A binder for the fructose-family PTS system IIA component of Dielma fastidiosa faces a chemically mixed surface. Methionine, leucine and isoleucine side chains lie among hydroxyl groups and charges, spread over both helices and loops. The problem is to cover the nonpolar atoms while compensating any polar group that loses its water.

The target sequence is: MKLTDVTNEKLVMIDTEFNSKEECIDALCERLAQAGKIKNIDDFKQAVREREDLCSTYCTMEIAIPHGITSTVLSSSLCFLKNKQCFDWDGDGETPVRYLFLIAVSGDNHTGENNEHMAILSKIATLTIEDDFRAALADLKSADEFINLLNGIEKEN

The starting design, an 89-residue minibinder, is: MKKMSEEDKEIFKKAEKYFKKISKLKSEGASDEEIKKEIKDLLRVLGLKDEKEIEEIVSNDLETALKILREYYALLWAIAQLSLGIPGF

Structure prediction before any mutation:
Amino acid sequence: MKLTDVTNEKLVMIDTEFNSKEECIDALCERLAQAGKIKNIDDFKQAVREREDLCSTYCTMEIAIPHGITSTVLSSSLCFLKNKQCFDWDGDGETPVRYLFLIAVSGDNHTGENNEHMAILSKIATLTIEDDFRAALADLKSADEFINLLNGIEKEN
Amino acid sequence: MKKMSEEDKEIFKKAEKYFKKISKLKSEGASDEEIKKEIKDLLRVLGLKDEKEIEEIVSNDLETALKILREYYALLWAIAQLSLGIPGF
């Protein structure tokens, strides 16, 4: 599975100025709705919040990977957001986040085979601890540069 | 609702420190062998107990060893995220 199969420029936000987890998640959920990826935006937002409440999706290195699996997702999608500043993801002073990877997974993939969700989570987590990938994220100036970054990585696989 | 165990949280906090140390060593031009020592220590922190397997991993070139380390970390992190019993996981 390629990450570029589940994302596009409409799902990417660069140079945002949000100050909280909720603002970032809400903005990306709006992008998913505008792109026709979810049927009911409030249902999806709730699924993401409920998942986050179970266990923080903070993934070190100023990155968080919020996610939700629900039948309201029409096609599995990856969103990305680069904020201008860090904010405190968990309110504990130890979870600075500047970058979000929001993952929406169709309910059809929760039938006891969670390969798509695991594949996306594992792939993103692997990239986030690679120095070159984080340097590239820090240099991003546009949504299409993010897509080009993913294309370049996946050609070398 | 089940939370990630305190032990899991400590393991991932330690892992972050090691990744930052590895990044610093690379930027300072440290030798592959110096960096591989940190890779071995991090694999042990992540719970890999088989020393022959650890040596096998670092017997690769540095970039391959780092790739394996990152994939192992990411798999453990993803498993921790899924251990909450969420439908579809």
């Amino acid at each position: 599975m390629k990450l570029t199969d589940v994302t596009n420029e409409k799902l990417v936000m660069i140079d945002t100025e949000f100050n909280s987890k909720e603002e970032c998640i809400d903005a990306l959920c709006e992008r998913l709705a505008q792109a026709g990826k979810i049927k009911n935006i409030d249902d999806f937002k709730q699924a993401v919040r409920e998942r986050e409440d179970l266990c923080s999706t903070y993934c070190t290195m100023e990155i968080a990977i919020p996610h939700g699996i629900t039948s309201t997702v029409l096609s599995s999608s990856l969103c990305f957001l680069k904020n201008k500043q860090c904010f405190d993801w968990d309110g504990d002073g130890e979870t600075p986040v500047r970058y979000l990877f929001l993952i929406a997974v169709s309910g059809d993939n929760h039938t006891g085979e969670n390969n798509e969700h695991m594949a996306i989570l594992s792939k993103i987590a692997t990239l986030t601890i690679e120095d070159d990938f984080r340097a590239a994220l820090a240099d991003l100036k546009s949504a299409d540069e993010f897509i080009n970054l993913l294309n370049g990585i996946e050609k070398e696989n | 609702m089940k939370k990630m165990s305190e032990e899991d949280k400590e393991i991932f906090k330690k892992a972050e420190k090691y990744f930052k140390k590895i990044s610093k060593l690379k930027s300072e031009g440290a030798s592959d062998e110096e960096i591989k020592k940190e890779i071995k220590d991090l694999l042990r922190v992540l719970g890999l107990k088989d020393e022959k397997e650890i040596e096998e991993i670092v017997s690769n070139d540095l970039e391959t060893a780092l790739k394996i380390l990152r994939e192992y970390y990411a798999l453990l992190w993803a498993i921790a995220q899924l251990s909450l019993g969420i439908p579809g996981f």

All structures and binding effects described here come from model predictions, and experiments might show something different. Each step makes a substitution in the current lead, the best design so far. At the outset this is the starting design, which has no well-defined position on the target.

The first step, S23->P in helix 1 of the binder, is predicted to bind more weakly. Neither version docks reliably, so there are no contacts to compare. Proline lacks the amide hydrogen that a helix uses for hydrogen bonding and may disturb the fold.

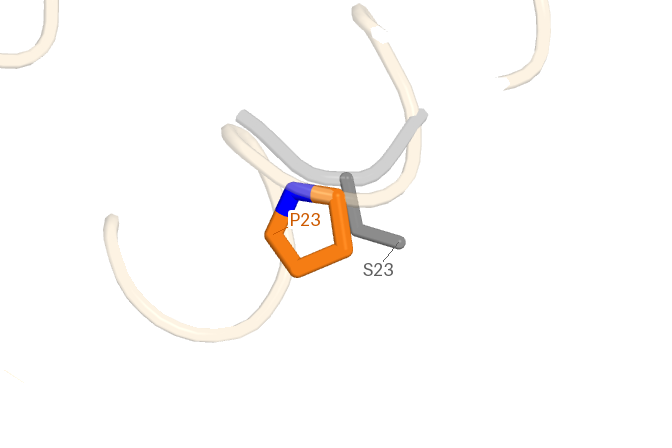
S23->P, with the old binder laid onto the new pose; close-ups show the old side chain gray, the new one orange and target residues blue, though none is near enough here. Each close-up shows one of several predicted models, with close polar atoms joined by dashes; the text follows the consensus of the predictions, so the two can differ.

I86->A, in the loop at the binder's C-terminal end, leaves predicted binding about the same. The placement stays uncertain with or without the branched side chain, and isoleucine is retained.

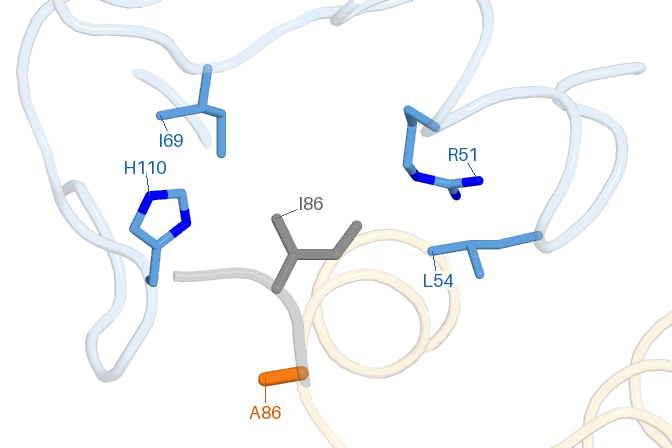
I86->A with target residues R51, L54, I69 and H110.

With R70->M in helix 4, the design is expected to be a weaker binder. Methionine offers a long, flexible chain without the charge, but in the absence of a settled complex the loss cannot be traced to any contact.

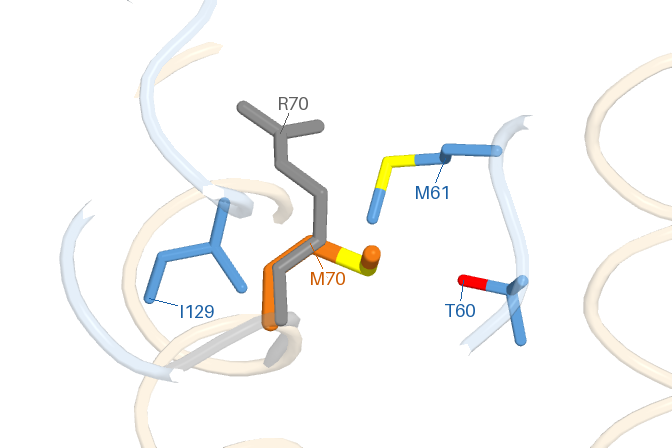
R70->M near target T60, M61 and I129, with the old binder laid onto the new pose.

Y73->F, also in helix 4, is predicted to bind more tightly and becomes the current lead. The binder now takes up a defined position, with its F73 against target I129. The substitution removes only a hydroxyl group, which suggests that this spot suits a plain hydrocarbon ring better than one whose polar tip needs water or a hydrogen-bond partner.

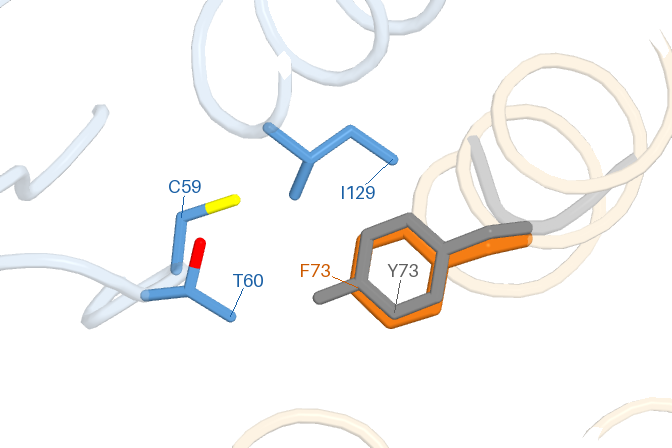
Y73->F with target residues C59, T60 and I129.

The next step, R70->Y, is expected to give a much weaker binder. In the current lead, R70 lies against target I129 and E130; with tyrosine, the defined docking disappears. A rigid ring is probably a poor replacement for a flexible, positively charged chain beside an isoleucine and a glutamate.

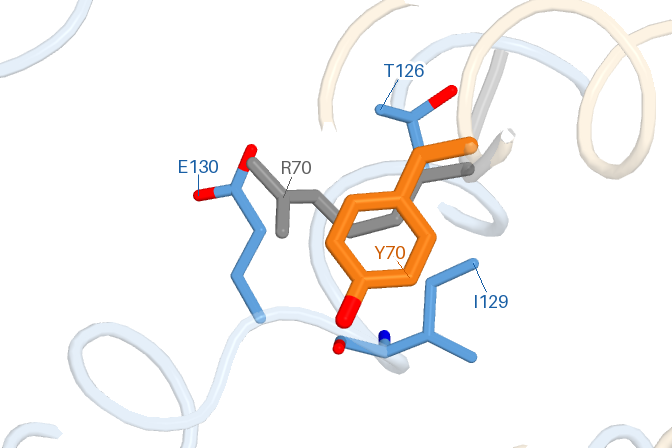
R70->Y laid onto the earlier design's pose, with target T126, I129 and E130.

L82->A, near the end of helix 4, is predicted to bind far more weakly. The leucine nestles against target H117, M118 and L121, whereas the alanine variant cannot be placed with confidence. A methyl group is presumably too small to cover this largely nonpolar patch.

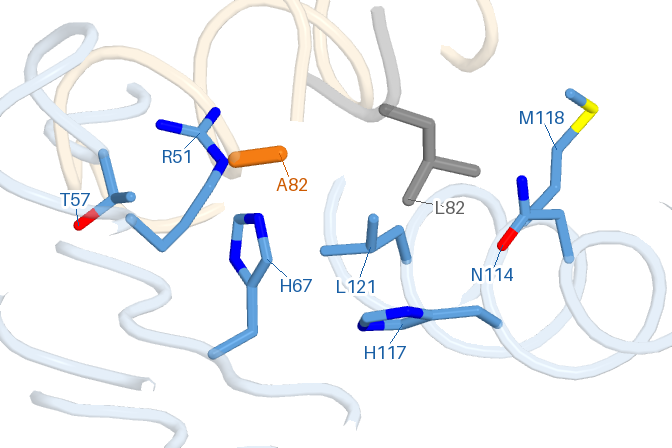
L82->A laid onto the earlier design's pose, with target residues including H117, M118 and L121.

Back in helix 1, S23->A makes for a much weaker expected binder. The serine forms a hydrogen bond to target D131, and without its hydroxyl the complex has no reliable arrangement. Since alanine generally favors helices, the lost polar contact is a likelier cause than damage to the fold.

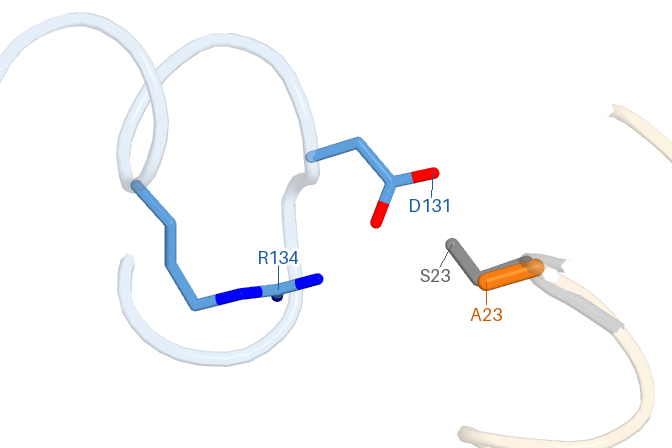
S23->A laid onto the earlier design's pose, with target D131 and R134.

The design carrying E16->I, in the same helix, is predicted to bind far more weakly. Binder E16 rests against target Y58 and T60 and hydrogen bonds to Y58 and the backbone of M61. An isoleucine side chain can make no such bonds with this loop, which may be why the variant loses its defined position.

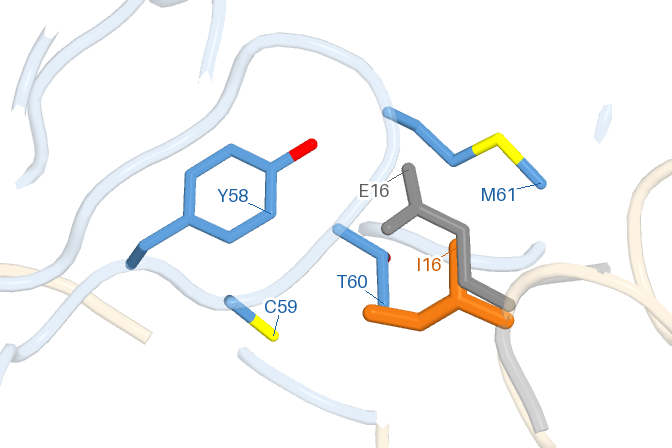
E16->I laid onto the earlier design's pose, with target Y58, C59, T60 and M61.

A much weaker binder is expected from W77->K in helix 4. The broad indole ring spans target T57, C59, I65 and A125, and no dependable docking remains once it is gone. Lysine probably leaves much of that surface uncovered while bringing a charge among uncharged residues.

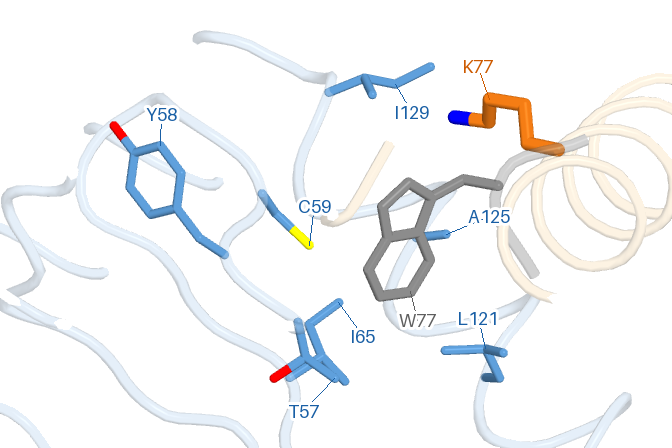
W77->K with target residues including T57, C59, I65 and A125.

I79->R, further along helix 4, is predicted to bind more tightly and is carried forward. The isoleucine leans on target M118, which the arginine only grazes. Binder A78 now meets M118, while binder M4 loses its contact with target C55. The helix may settle a little differently, but the contacts do not clearly explain the gain, and no salt bridge appears for the new charge.

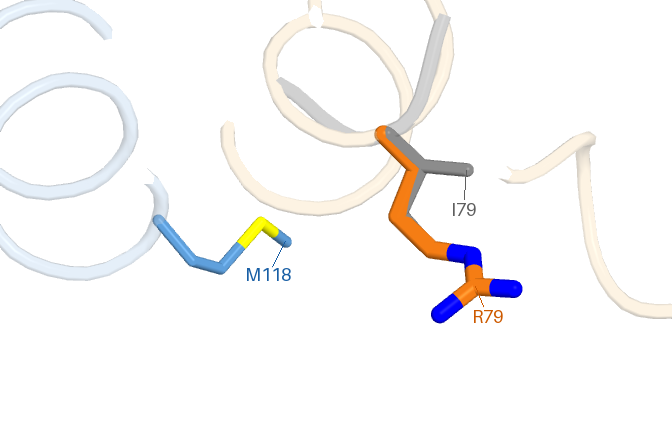
I79->R with target residue M118.

In the loop after helix 4, L84->A yields what is expected to be a stronger binder, and this becomes the current lead. The leucine has no consistent partner on the target, while alanine lightly brushes target R51, L54 and C55. Shedding unused bulk may let the loop sit closer, although such faint contacts are thin evidence.

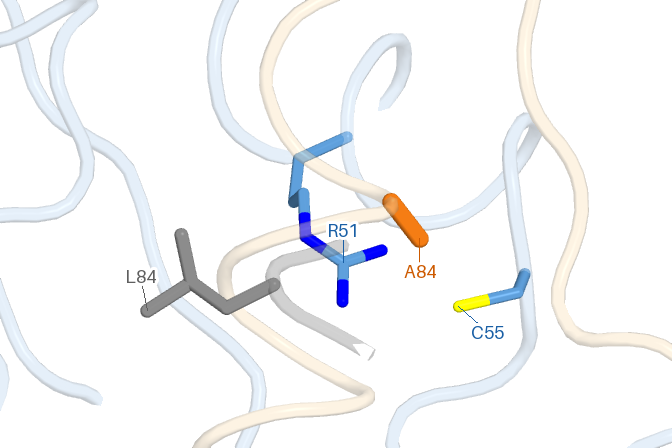
L84->A near target R51 and C55, with the old binder laid onto the new pose.

E16->D is predicted to bind more weakly. Glutamate hydrogen bonds to target Y58 and the M61 backbone, whereas aspartate bonds to and rests on target T60 alone. A new salt bridge between binder K26 and target D131 does not make up the difference. With the charge unchanged, the shorter reach is the likely fault.

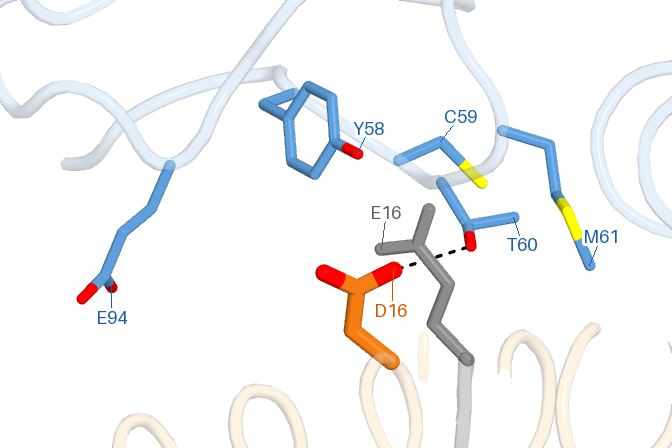
E16->D with target residues Y58, C59, T60, M61 and E94.

At the same position, E16->V is expected to produce a weaker binder. Valine keeps a nonpolar contact with target M61 but gives up the hydrogen bonds. Elsewhere, binder K13 loses its salt bridge to target E94, and binder Q81 loses its hold on target H67 and the S56 backbone. The glutamate may therefore help align the wider interface.

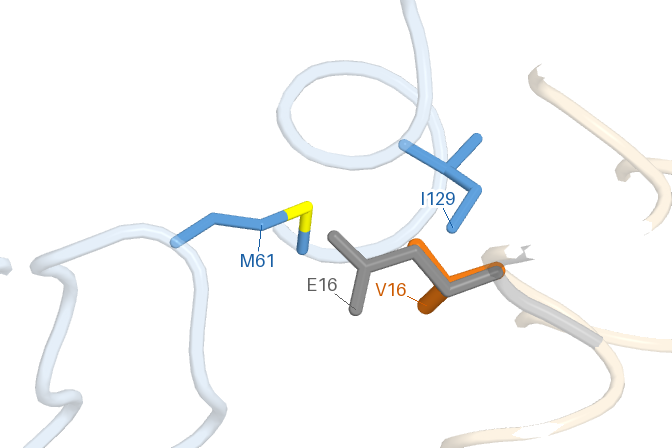
E16->V near target M61 and I129, with the old binder laid onto the new pose.

After R70->V, the design is predicted to bind far more weakly. In the current lead, the arginine lies along target I129 and E130 and forms a salt bridge with the latter. Valine touches target T126 and I129 but no longer engages E130. Both the lost reach and the lost charge may contribute.

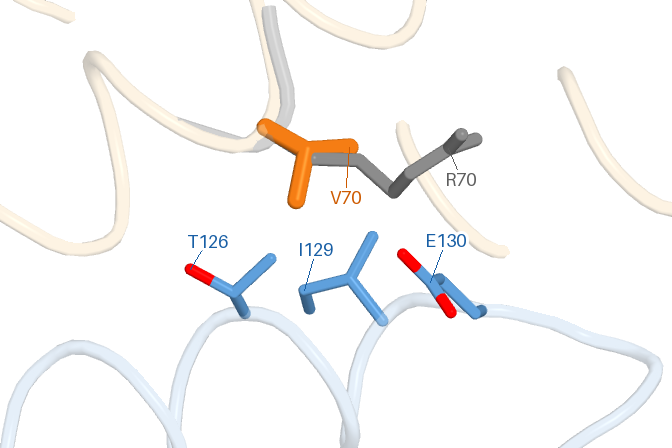
R70->V with target residues T126, I129 and E130.

A74->G, within helix 4, is expected to give a much stronger binder and is kept. The alanine presses on target A125 and T126, while glycine only skims these residues and S122. Binder F73 gains a contact with target A125. Glycine usually costs helix stability, so a plausible reading is that the methyl group acts as a spacer, and removing it lets the neighboring ring seat more fully.

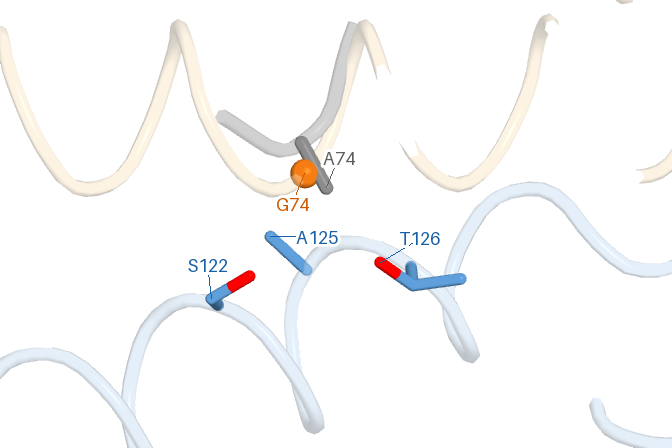
A74->G with target residues S122, A125 and T126.

Repeated in this glycine-containing lead, E16->D is predicted to bind more weakly. A hydrogen bond to target T60 again replaces those to Y58 and the M61 backbone, and the packing against T60 and M61 is lost. The apparent need for glutamate's length survives the change in helix 4.

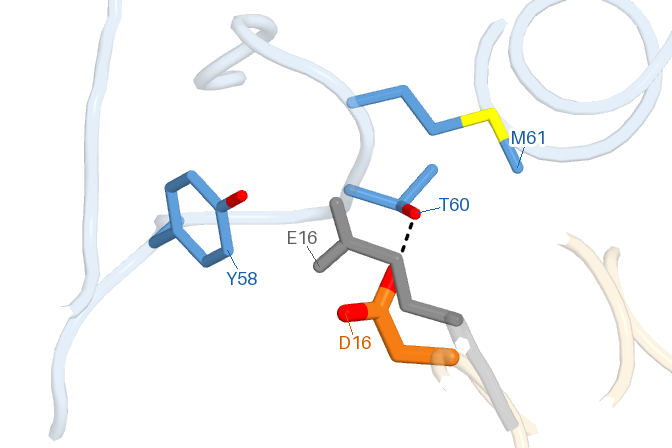
E16->D with target residues Y58, T60 and M61.

F19->I, in helix 1, is predicted to bind more tightly and becomes the current lead. Phenylalanine contacts target I129, whereas isoleucine reaches both I129 and M61, although binder E16 no longer packs against M61. The branched aliphatic chain seems to fit between these nonpolar residues better than a flat ring does.

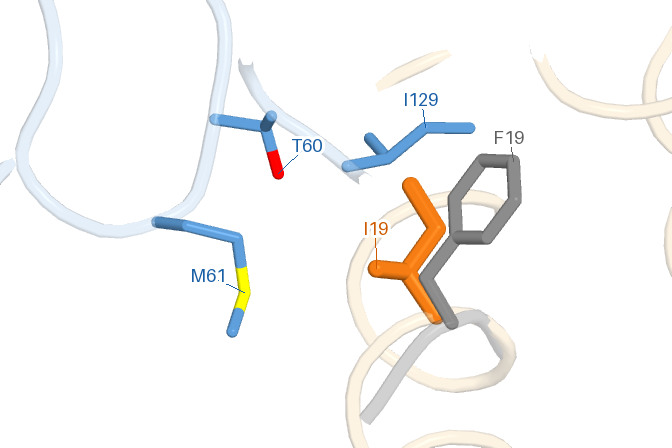
F19->I with target residues T60, M61 and I129.

With R70->N, the design is expected to be a much weaker binder. The contacts do not explain this: asparagine keeps both the backbone hydrogen bond to target T126 and the packing against I129 and E130, and binder K26 even gains a salt bridge to target D131. Losing a positive charge near E130 may matter, although R70 shows no salt bridge in the current lead.

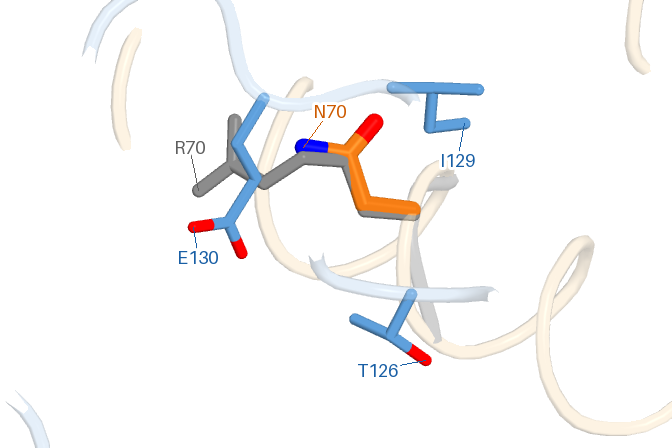
R70->N with target residues T126, I129 and E130.

The best design overall combines Y73->F, I79->R, L84->A, A74->G and F19->I. It has a confidently modelled interface and is predicted to bind far more tightly than the starting design.

Its sequence is: MKKMSEEDKEIFKKAEKYIKKISKLKSEGASDEEIKKEIKDLLRVLGLKDEKEIEEIVSNDLETALKILREYFGLLWARAQLSAGIPGF

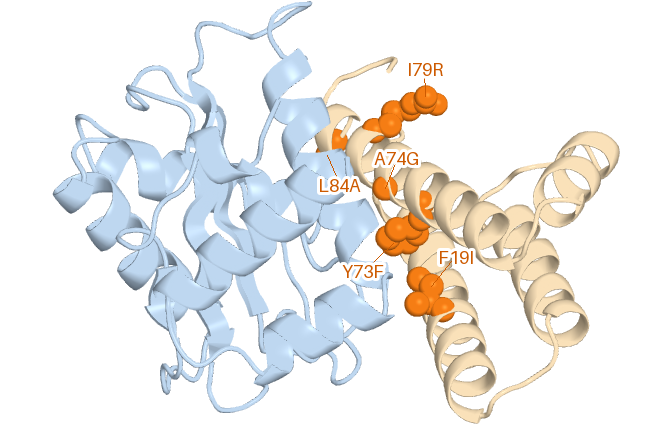
The whole final complex, with the target pale blue, the binder pale orange and the side chains that differ from the start as orange spheres.

Against this target, the predictions favor a nonpolar core supplied mainly by binder helix 4. It calls for a large aromatic side chain at W77 over target T57, C59, I65, L121 and A125, a ring without a hydroxyl at F73 beside target I129, and a full-sized aliphatic chain at L82 against target H117, M118 and L121. From helix 1, the branched I19 extends the core across target M61 and I129. Nearby, less bulk is favored, with glycine at binder position 74 and alanine at 84, while the peripheral position 79 does better with arginine than with isoleucine.

Around the core, the predictions favor polar side chains of particular lengths: glutamate at binder position 16 for the target loop from Y58 to M61, serine at 23 for target D131 and R134, and arginine at 70 alongside target I129 and E130. They argue against shortening E16 or making it nonpolar, removing the S23 hydroxyl, trimming L82 or putting lysine in place of W77. They also disfavor replacing R70, where methionine, tyrosine, valine and asparagine are all expected to give weaker binders.